The target is a bacterial response regulator.

Target sequence: MPKNIMIIDDEEDIRTYLMAVLEDNGFQTCTPAPEENVMDALQREQPDLVLLDIMMPQRSGISIFRDLRNTAEIEHVPVALISGIEKATGFFDGEIMPLLEGTDLTPPDGFIEKPIRIGQLLAVVEKILETKGEKGEFSD

Starting nanobody (VHH), numbered sequentially along the chain: QVQLVESGGGLVQAGGSLRLSCAASGSISSALYLGWYRQAPGKQRELVAAIWVLDRKAYADSVKGRFTLSRDNAKNTVYLQMNSLKPEDTAVYYCNVKGRGRYWGQGTQVTVSS

The predicted pose of the binder on its target:
């Protein structure tokens, strides 16, 4: 089965772009239903990787990350955070680093900066899934 | 299994420098995360510096401008260059690497005297 990647981003253009790129490269994609609790979607879909936008207006991406890492059934799910260049610098130092400094949470598995370049996206996704999927899963 | 061995700690006067090394028994080029943590007596362990895939680096506010994290993939080694050391930097420093699993070193003591 192709690896299943959940996209949590409130911008439809970004979701559509990521879905198209990832599916063209042999992955399956999913997203929470509209108004669905993200934690419920995670438990239903059992994704192999989560791409999480940390700057969503209605729900803090950092809060979702914290909830994920604190929920035993899904804490192991790899997470790559998506952010803007300037906001990533401010958000990273202002929210991610303090979260990691003040807790023993497992850190994010990767970062993807907007504008999202295909090469960078695939490099991060493939490296994360290589470690989850055991050695040589895709080479056989 | 990745095994990590820290070295380079010691006693240094305030204002001095130390370079910590973390030698890995396996390749670190595939690591998703390489970080340095520290734990002072009576305090929780805290993140000091980290590097992710594609060389995304971050530092705690307390060490910005003074500490520099780097890696040498050919030597499977992560470094923490610590300059302008302060007594508040006194702690046991731990290396942490994440790939398929998350691995910790044994720690190395850094003591900064006034």

All structures and binding effects described here are predicted by computation, and none has been measured.

The first step applies p.Tyr33Phe/p.Val53Asn/p.Ala58Lys to the starting nanobody. CDR1 Tyr33 rests on target Pro107, while in CDR2, Val53 meets target Lys127 and Ala58 lies against target Phe92 and Met97. The variant ranks far lower and has no reliable pose. A charged lysine may suit the hydrophobic patch poorly, but the three mutations cannot be separated.

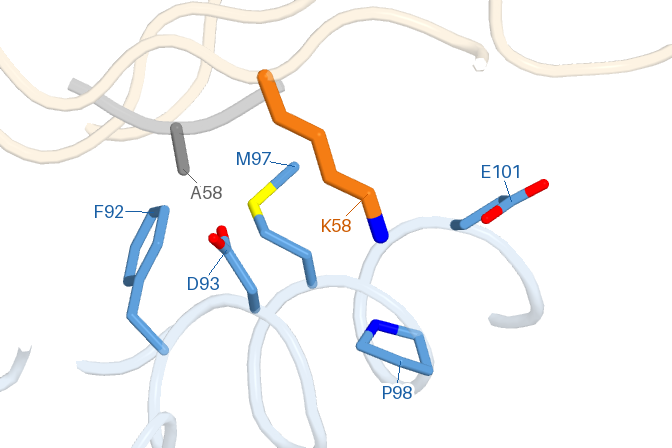
The p.Ala58Lys site near target Phe92 and Met97, with the old side chain gray, the new one orange and target residues blue. The close-ups each come from a single predicted structure, whose polar contacts are dashed; only those that persist from model to model count as bonds in the text.

In CDR2, p.Arg56Gln replaces an arginine that lies on target Phe111 and forms a salt bridge with target Glu113. The rank is essentially unchanged, so the starting design remains the incumbent. Gln56 hydrogen-bonds to the Phe111 backbone, which may make up for the lost charge pair.

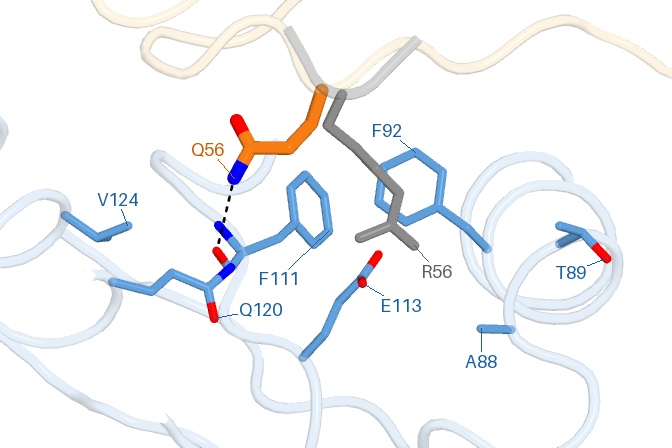
The p.Arg56Gln site with target Phe92, Phe111 and Glu113.

Next, p.Tyr59Arg changes a CDR2 tyrosine that only grazes target Met97. This design ranks higher and becomes the incumbent. Arg59 lies against target Phe91 and engages target Asp93 through both a salt bridge and its own backbone, while binder Lys57 gains a backbone hydrogen bond with target Gly90. A positive side chain beside an acidic one plausibly helps secure this stretch of CDR2.

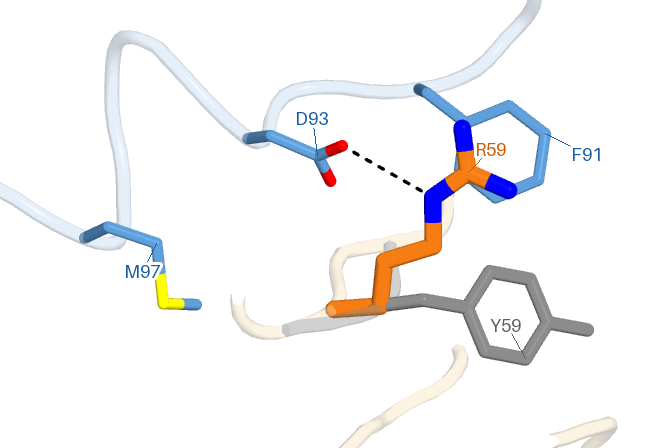
The p.Tyr59Arg site with target Phe91, Asp93 and Met97.

With p.Arg56Ile, the step replaces an arginine now touching target Phe92 as well as Phe111 and Glu113. The result ranks lower. Ile56 keeps both aromatic contacts but loses the salt bridge and, unlike glutamine, offers no side-chain hydrogen bond in exchange. The position seems to need a polar tip.

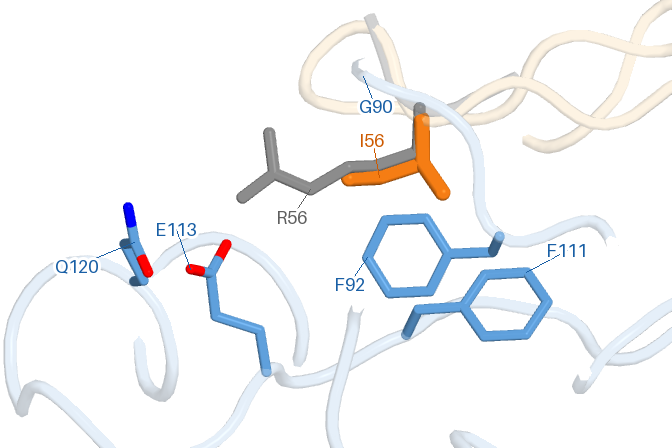
The p.Arg56Ile site with target Phe92, Phe111 and Glu113.

The step p.Tyr33Ser/p.Leu54Gly/p.Arg100Glu spans all three CDRs. Tyr33 sits on target Pro107, Leu54 on target Val124, and Arg100 just reaches target Thr131. It ranks far below the incumbent, with no dependable pose. Stripping two packing side chains is a possible cause, though the charge reversal could also contribute.

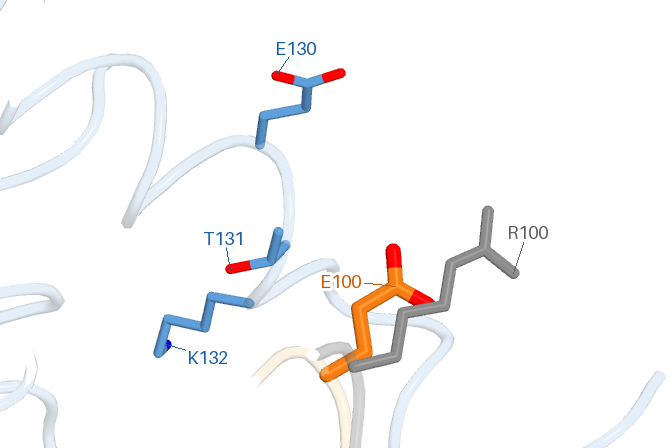
The p.Arg100Glu site near target Glu130, Thr131 and Lys132, with the variant overlaid on the earlier pose.

In p.Leu32Glu/p.Arg56Leu/p.Arg100Lys, CDR1 gives up a leucine nestled among target Asp109, Lys127, Ile128 and Thr131. Arg56 contacts target Phe92, Phe111 and Glu113, and Arg100 brushes target Thr131. The variant ranks much lower, and its placement is uncertain. Glu32 would bring a negative charge close to Asp109 and Leu56 would lack a polar tip, so either could be costly.

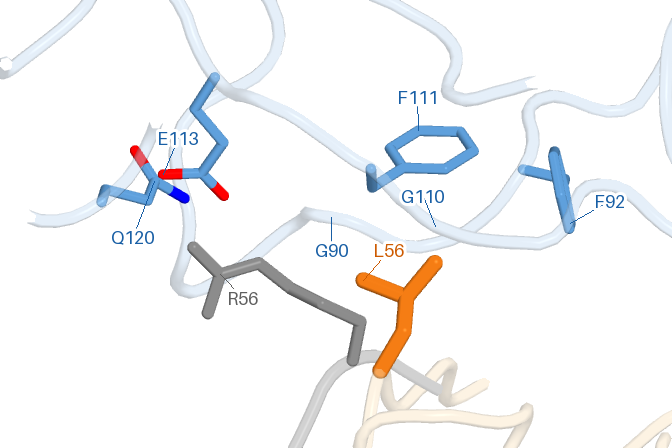
The p.Arg56Leu site with target Phe92, Phe111 and Glu113.

Two conservative mutations follow, p.Tyr33Phe/p.Lys57Arg. Tyr33 contacts target Pro107, and CDR2 Lys57 lies on target Phe91 while pairing its backbone with target Gly90 and Phe92. The pair ranks higher and is carried forward. Both new residues keep the old contacts, so the local picture does not explain the gain. Elsewhere, binder Trp52 adds packing against target Leu100 and Pro108, binder Tyr37 reaches target Asp104, and binder Asp61 no longer sits near the like-charged target Asp93.

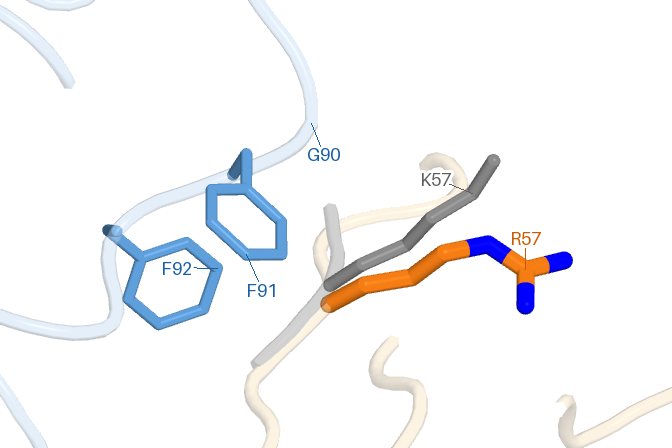
The p.Lys57Arg site with target Gly90, Phe91 and Phe92.

The step p.Arg56Ile/p.Arg57Thr exchanges neighboring arginines. The first contacts target Gly90, Phe92, Phe111 and Glu113, and the second runs along target Gly90 to Phe92. A far lower rank results. Ile56 again lacks the salt bridge, Thr57 loses the backbone pairing, and binder Arg59 leaves target Phe91. This edge of CDR2 appears to loosen as a unit.

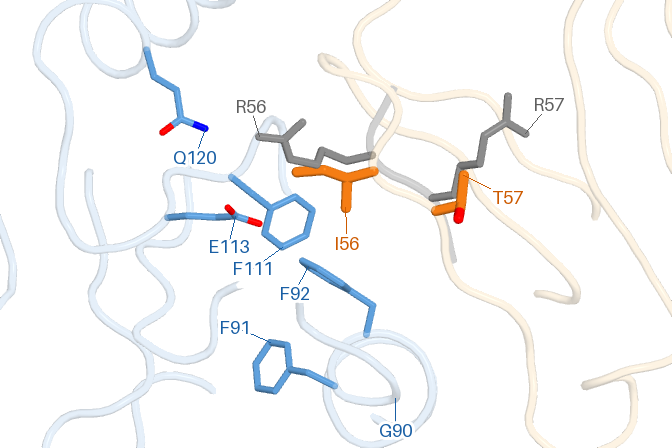
The p.Arg56Ile/p.Arg57Thr sites with target Gly90, Phe91, Phe92, Phe111 and Glu113.

Within CDR1, p.Ile28Leu/p.Ala31Val/p.Phe33Val alters Ile28, which skims target Phe138, Ala31, which sits against it, and Phe33, which covers target Pro107. The design ranks far lower. It adopts a different pose in which Val33 still meets Pro107 but neither Leu28 nor Val31 keeps a stable contact. Added bulk at 31 or the missing ring at 33 may unseat the loop.

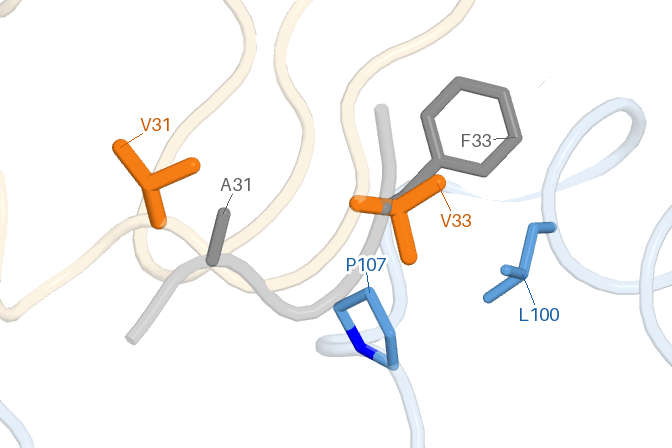
The p.Ala31Val/p.Phe33Val sites with target Leu100 and Pro107, the earlier binder overlaid on the variant's pose.

Next comes p.Asp55Gln/p.Lys98Arg. CDR2 Asp55 hardly reaches target Gly90, whereas CDR3 Lys98 lies on target Thr106 and forms a salt bridge with target Asp109. The variant ranks much lower and yields no trustworthy pose. Arginine preserves the charge, so its broader head may fit poorly, although an effect of Gln55 cannot be excluded.

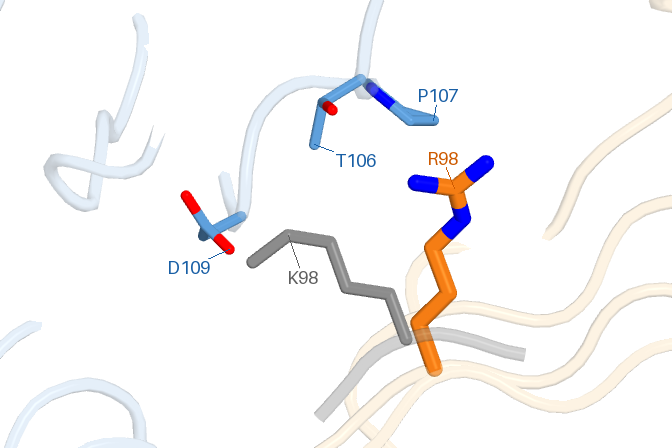
The p.Lys98Arg site with target Thr106, Pro107 and Asp109.

The single mutation p.Tyr103Leu replaces a CDR3 ring that rests on target Phe138. It ranks lower than the incumbent. Leu103 makes no lasting contact, and binder Ala31 also loses Phe138. The aromatic side chain probably helps hold this terminal stretch of the target against the nanobody.

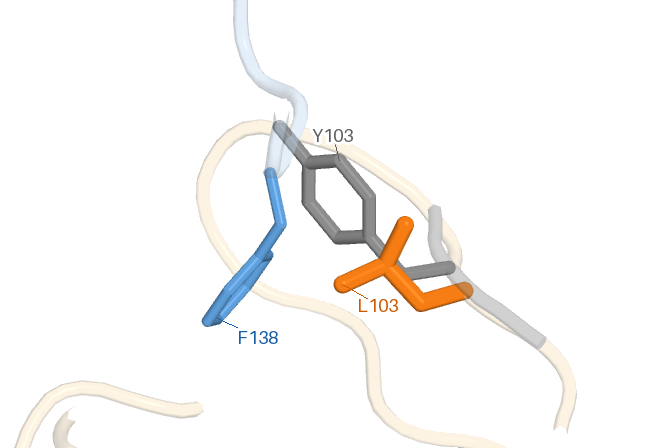
The p.Tyr103Leu site with target Phe138.

In p.Arg56Leu/p.Arg57Thr/p.Arg59Tyr, three CDR2 arginines change together. Arg56 bridges to target Glu113 across Phe92 and Phe111, Arg57 pairs with the target backbone at Gly90 and Phe92, and Arg59 contacts target Phe91 and Asp93. This combination ranks far lower. Leu56 still packs against the target, but Thr57 and Tyr59 make only glancing contact, and binder Arg45 loses its salt bridge with target Asp104. Hydrophobic contact seems a poor substitute for the lost polar bonds.

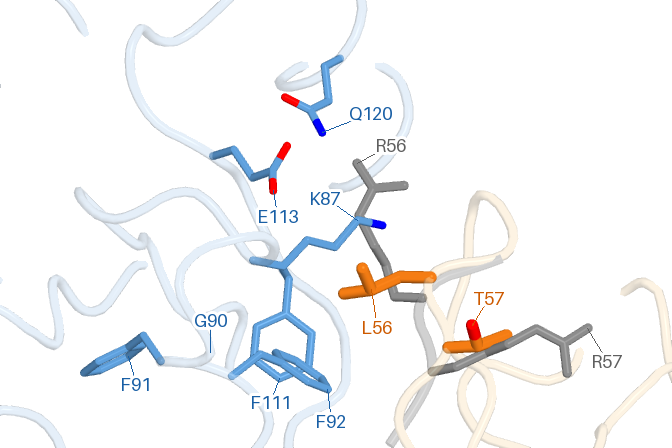
The p.Arg56Leu/p.Arg57Thr sites with target Lys87, Phe91, Phe92, Phe111 and Glu113.

At p.Ser30Asn, the outgoing CDR1 serine hydrogen-bonds to target Glu137. The rank barely moves, and the incumbent stays. Asn30 bonds to target Lys127 instead, apparently an even trade, although binder Ala31 slips off target Phe138.

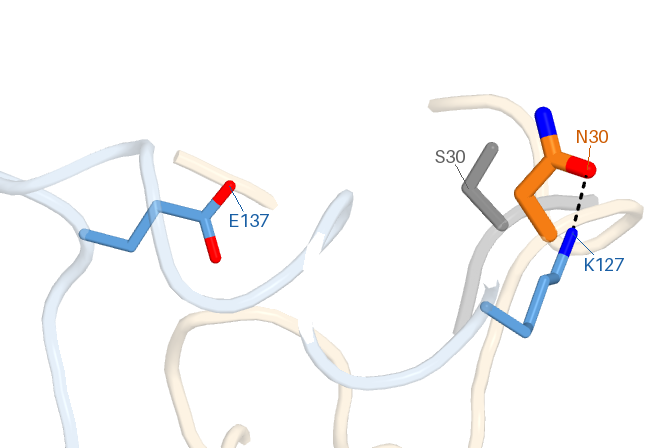
The p.Ser30Asn site with target Lys127 and Glu137.

The step p.Arg59Trp/p.Tyr103Met replaces Arg59, which contacts target Phe91 and Asp93, and Tyr103, which contacts target Phe138. It ranks far lower. The pose shifts, leaving Trp59 only brushing target Asp93 and Met97, and Met103 without a steady partner. Both mutations may contribute, since tyrosine at 59 and leucine at 103 each rank below the residue replaced here.

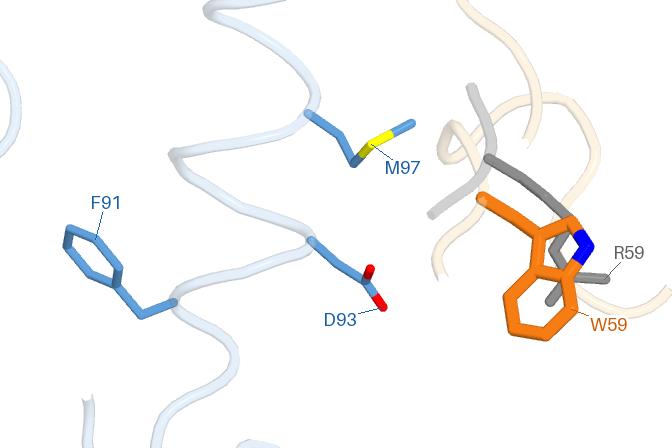
The p.Arg59Trp site with target Phe91, Asp93 and Met97.

With p.Leu54Gly/p.Arg56Ile/p.Arg102Gln, Leu54 gives up light contact with target Ala123 and Val124, and Arg56 its place by target Phe111 and Glu113. CDR3 Arg102 hydrogen-bonds to target Thr106 and to the backbone of target Asp104 and Leu105. The variant ranks far below the incumbent, and no pose is convincing. Ile56 is unfavorable alone, and the shorter Gln102 may be unable to maintain the arginine's bonds.

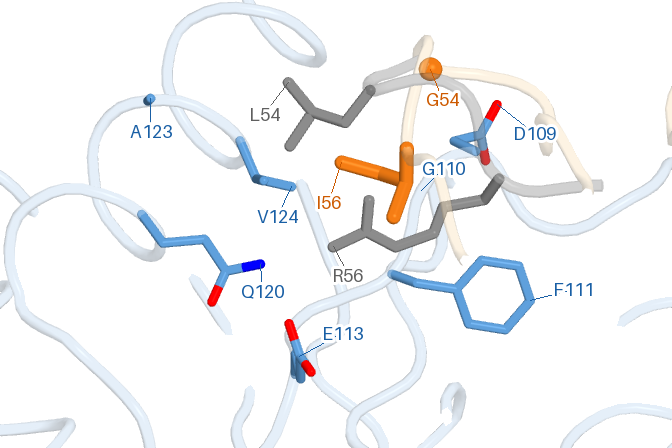
The p.Leu54Gly/p.Arg56Ile sites with target Phe111, Glu113, Ala123 and Val124.

In p.Gly26His/p.Ile28Leu/p.Val53Asp, Gly26 and Ile28 of CDR1 lie at the fringe of target Phe138, while CDR2 Val53 rests on target Lys127. The design ranks higher and takes over as incumbent. His26 packs against target Glu137 and Phe138, Leu28 also settles onto Phe138, and Asp53 only grazes Lys127. Binder Arg56 switches its salt bridge from target Glu113 to Glu86. Fuller enclosure of Phe138 is a likely benefit, but no mutation is isolated, and Leu28 makes no steady contact in its earlier combination.

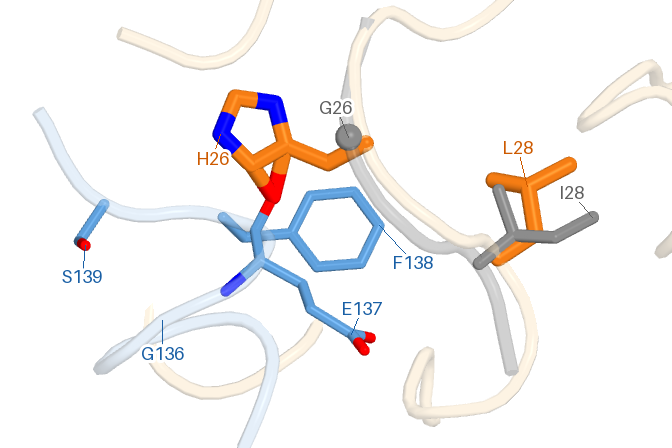
The p.Gly26His/p.Ile28Leu sites with target Glu137 and Phe138.

The step p.Ala58Met/p.Arg59Met/p.Arg100His changes Ala58, which lies on target Phe92 and Met97, Arg59, whose backbone bonds to target Asp93, and Arg100, which sits near the like-charged target Lys3. It ranks much lower. Met58 keeps its contacts and His100 meets target Glu130, but Met59 loses the bond to Asp93, and binder Lys64 loses its salt bridge there too. Releasing Asp93 may outweigh any relief of charge repulsion.

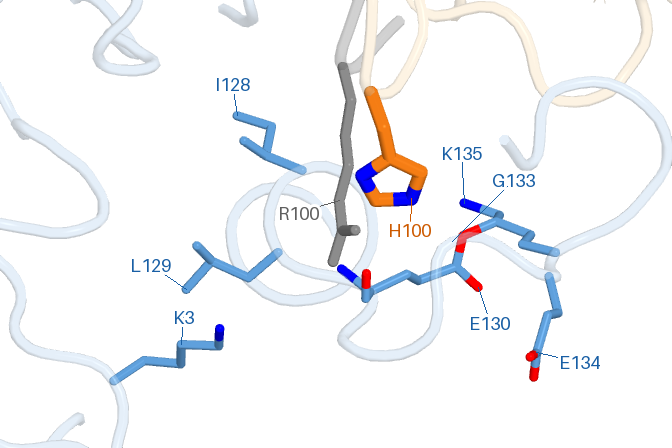
The p.Arg100His site with target Lys3, Leu129 and Glu130.

The best design overall carries p.Gly26His/p.Ile28Leu/p.Tyr33Phe/p.Val53Asp/p.Lys57Arg/p.Tyr59Arg. It ranks far higher than the starting nanobody, and its interface is predicted with confidence.

Final sequence: QVQLVESGGGLVQAGGSLRLSCAASHSLSSALFLGWYRQAPGKQRELVAAIWDLDRRARADSVKGRFTLSRDNAKNTVYLQMNSLKPEDTAVYYCNVKGRGRYWGQGTQVTVSS

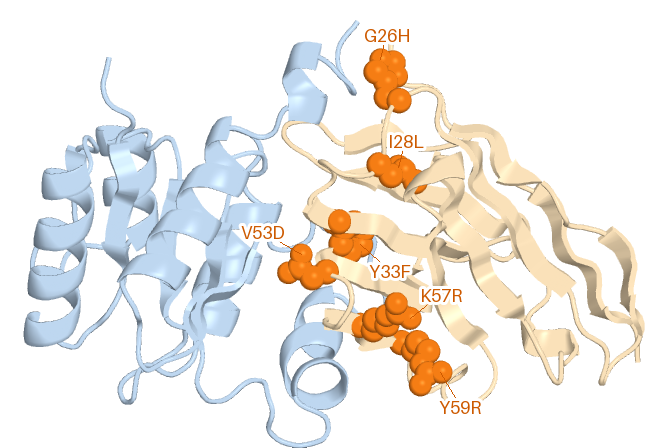
The whole final complex, with the target pale blue, the binder pale orange and side chains that differ from the start as orange spheres.

The predictions favor a binder that covers the target's hydrophobic patch and supplies polar partners around it. Binder Trp52, never varied here, lies on target Phe92, Ile96, Leu100, Pro108 and Phe111, with binder Leu47 and Ala58 extending the cover to target Met97. Binder position 56 favors a long, polar-tipped side chain, arginine or glutamine, and position 59 favors arginine beside target Asp93. Target Phe138 is best served by an aromatic residue at binder position 103, and the best design also surrounds it with His26, Leu28 and Ala31.

Less certainly, because these positions change only in combinations, the predictions favor a hydrophobic residue at 32, a ring at 33 over target Pro107, and a long basic side chain at 57. The same caution applies to keeping binder Lys98 against target Asp109 and binder Arg102 along the target's Asp104 to Thr106 loop. They disfavor purely hydrophobic replacements at 56, aromatic or hydrophobic ones at 59, and loss of the ring at 103.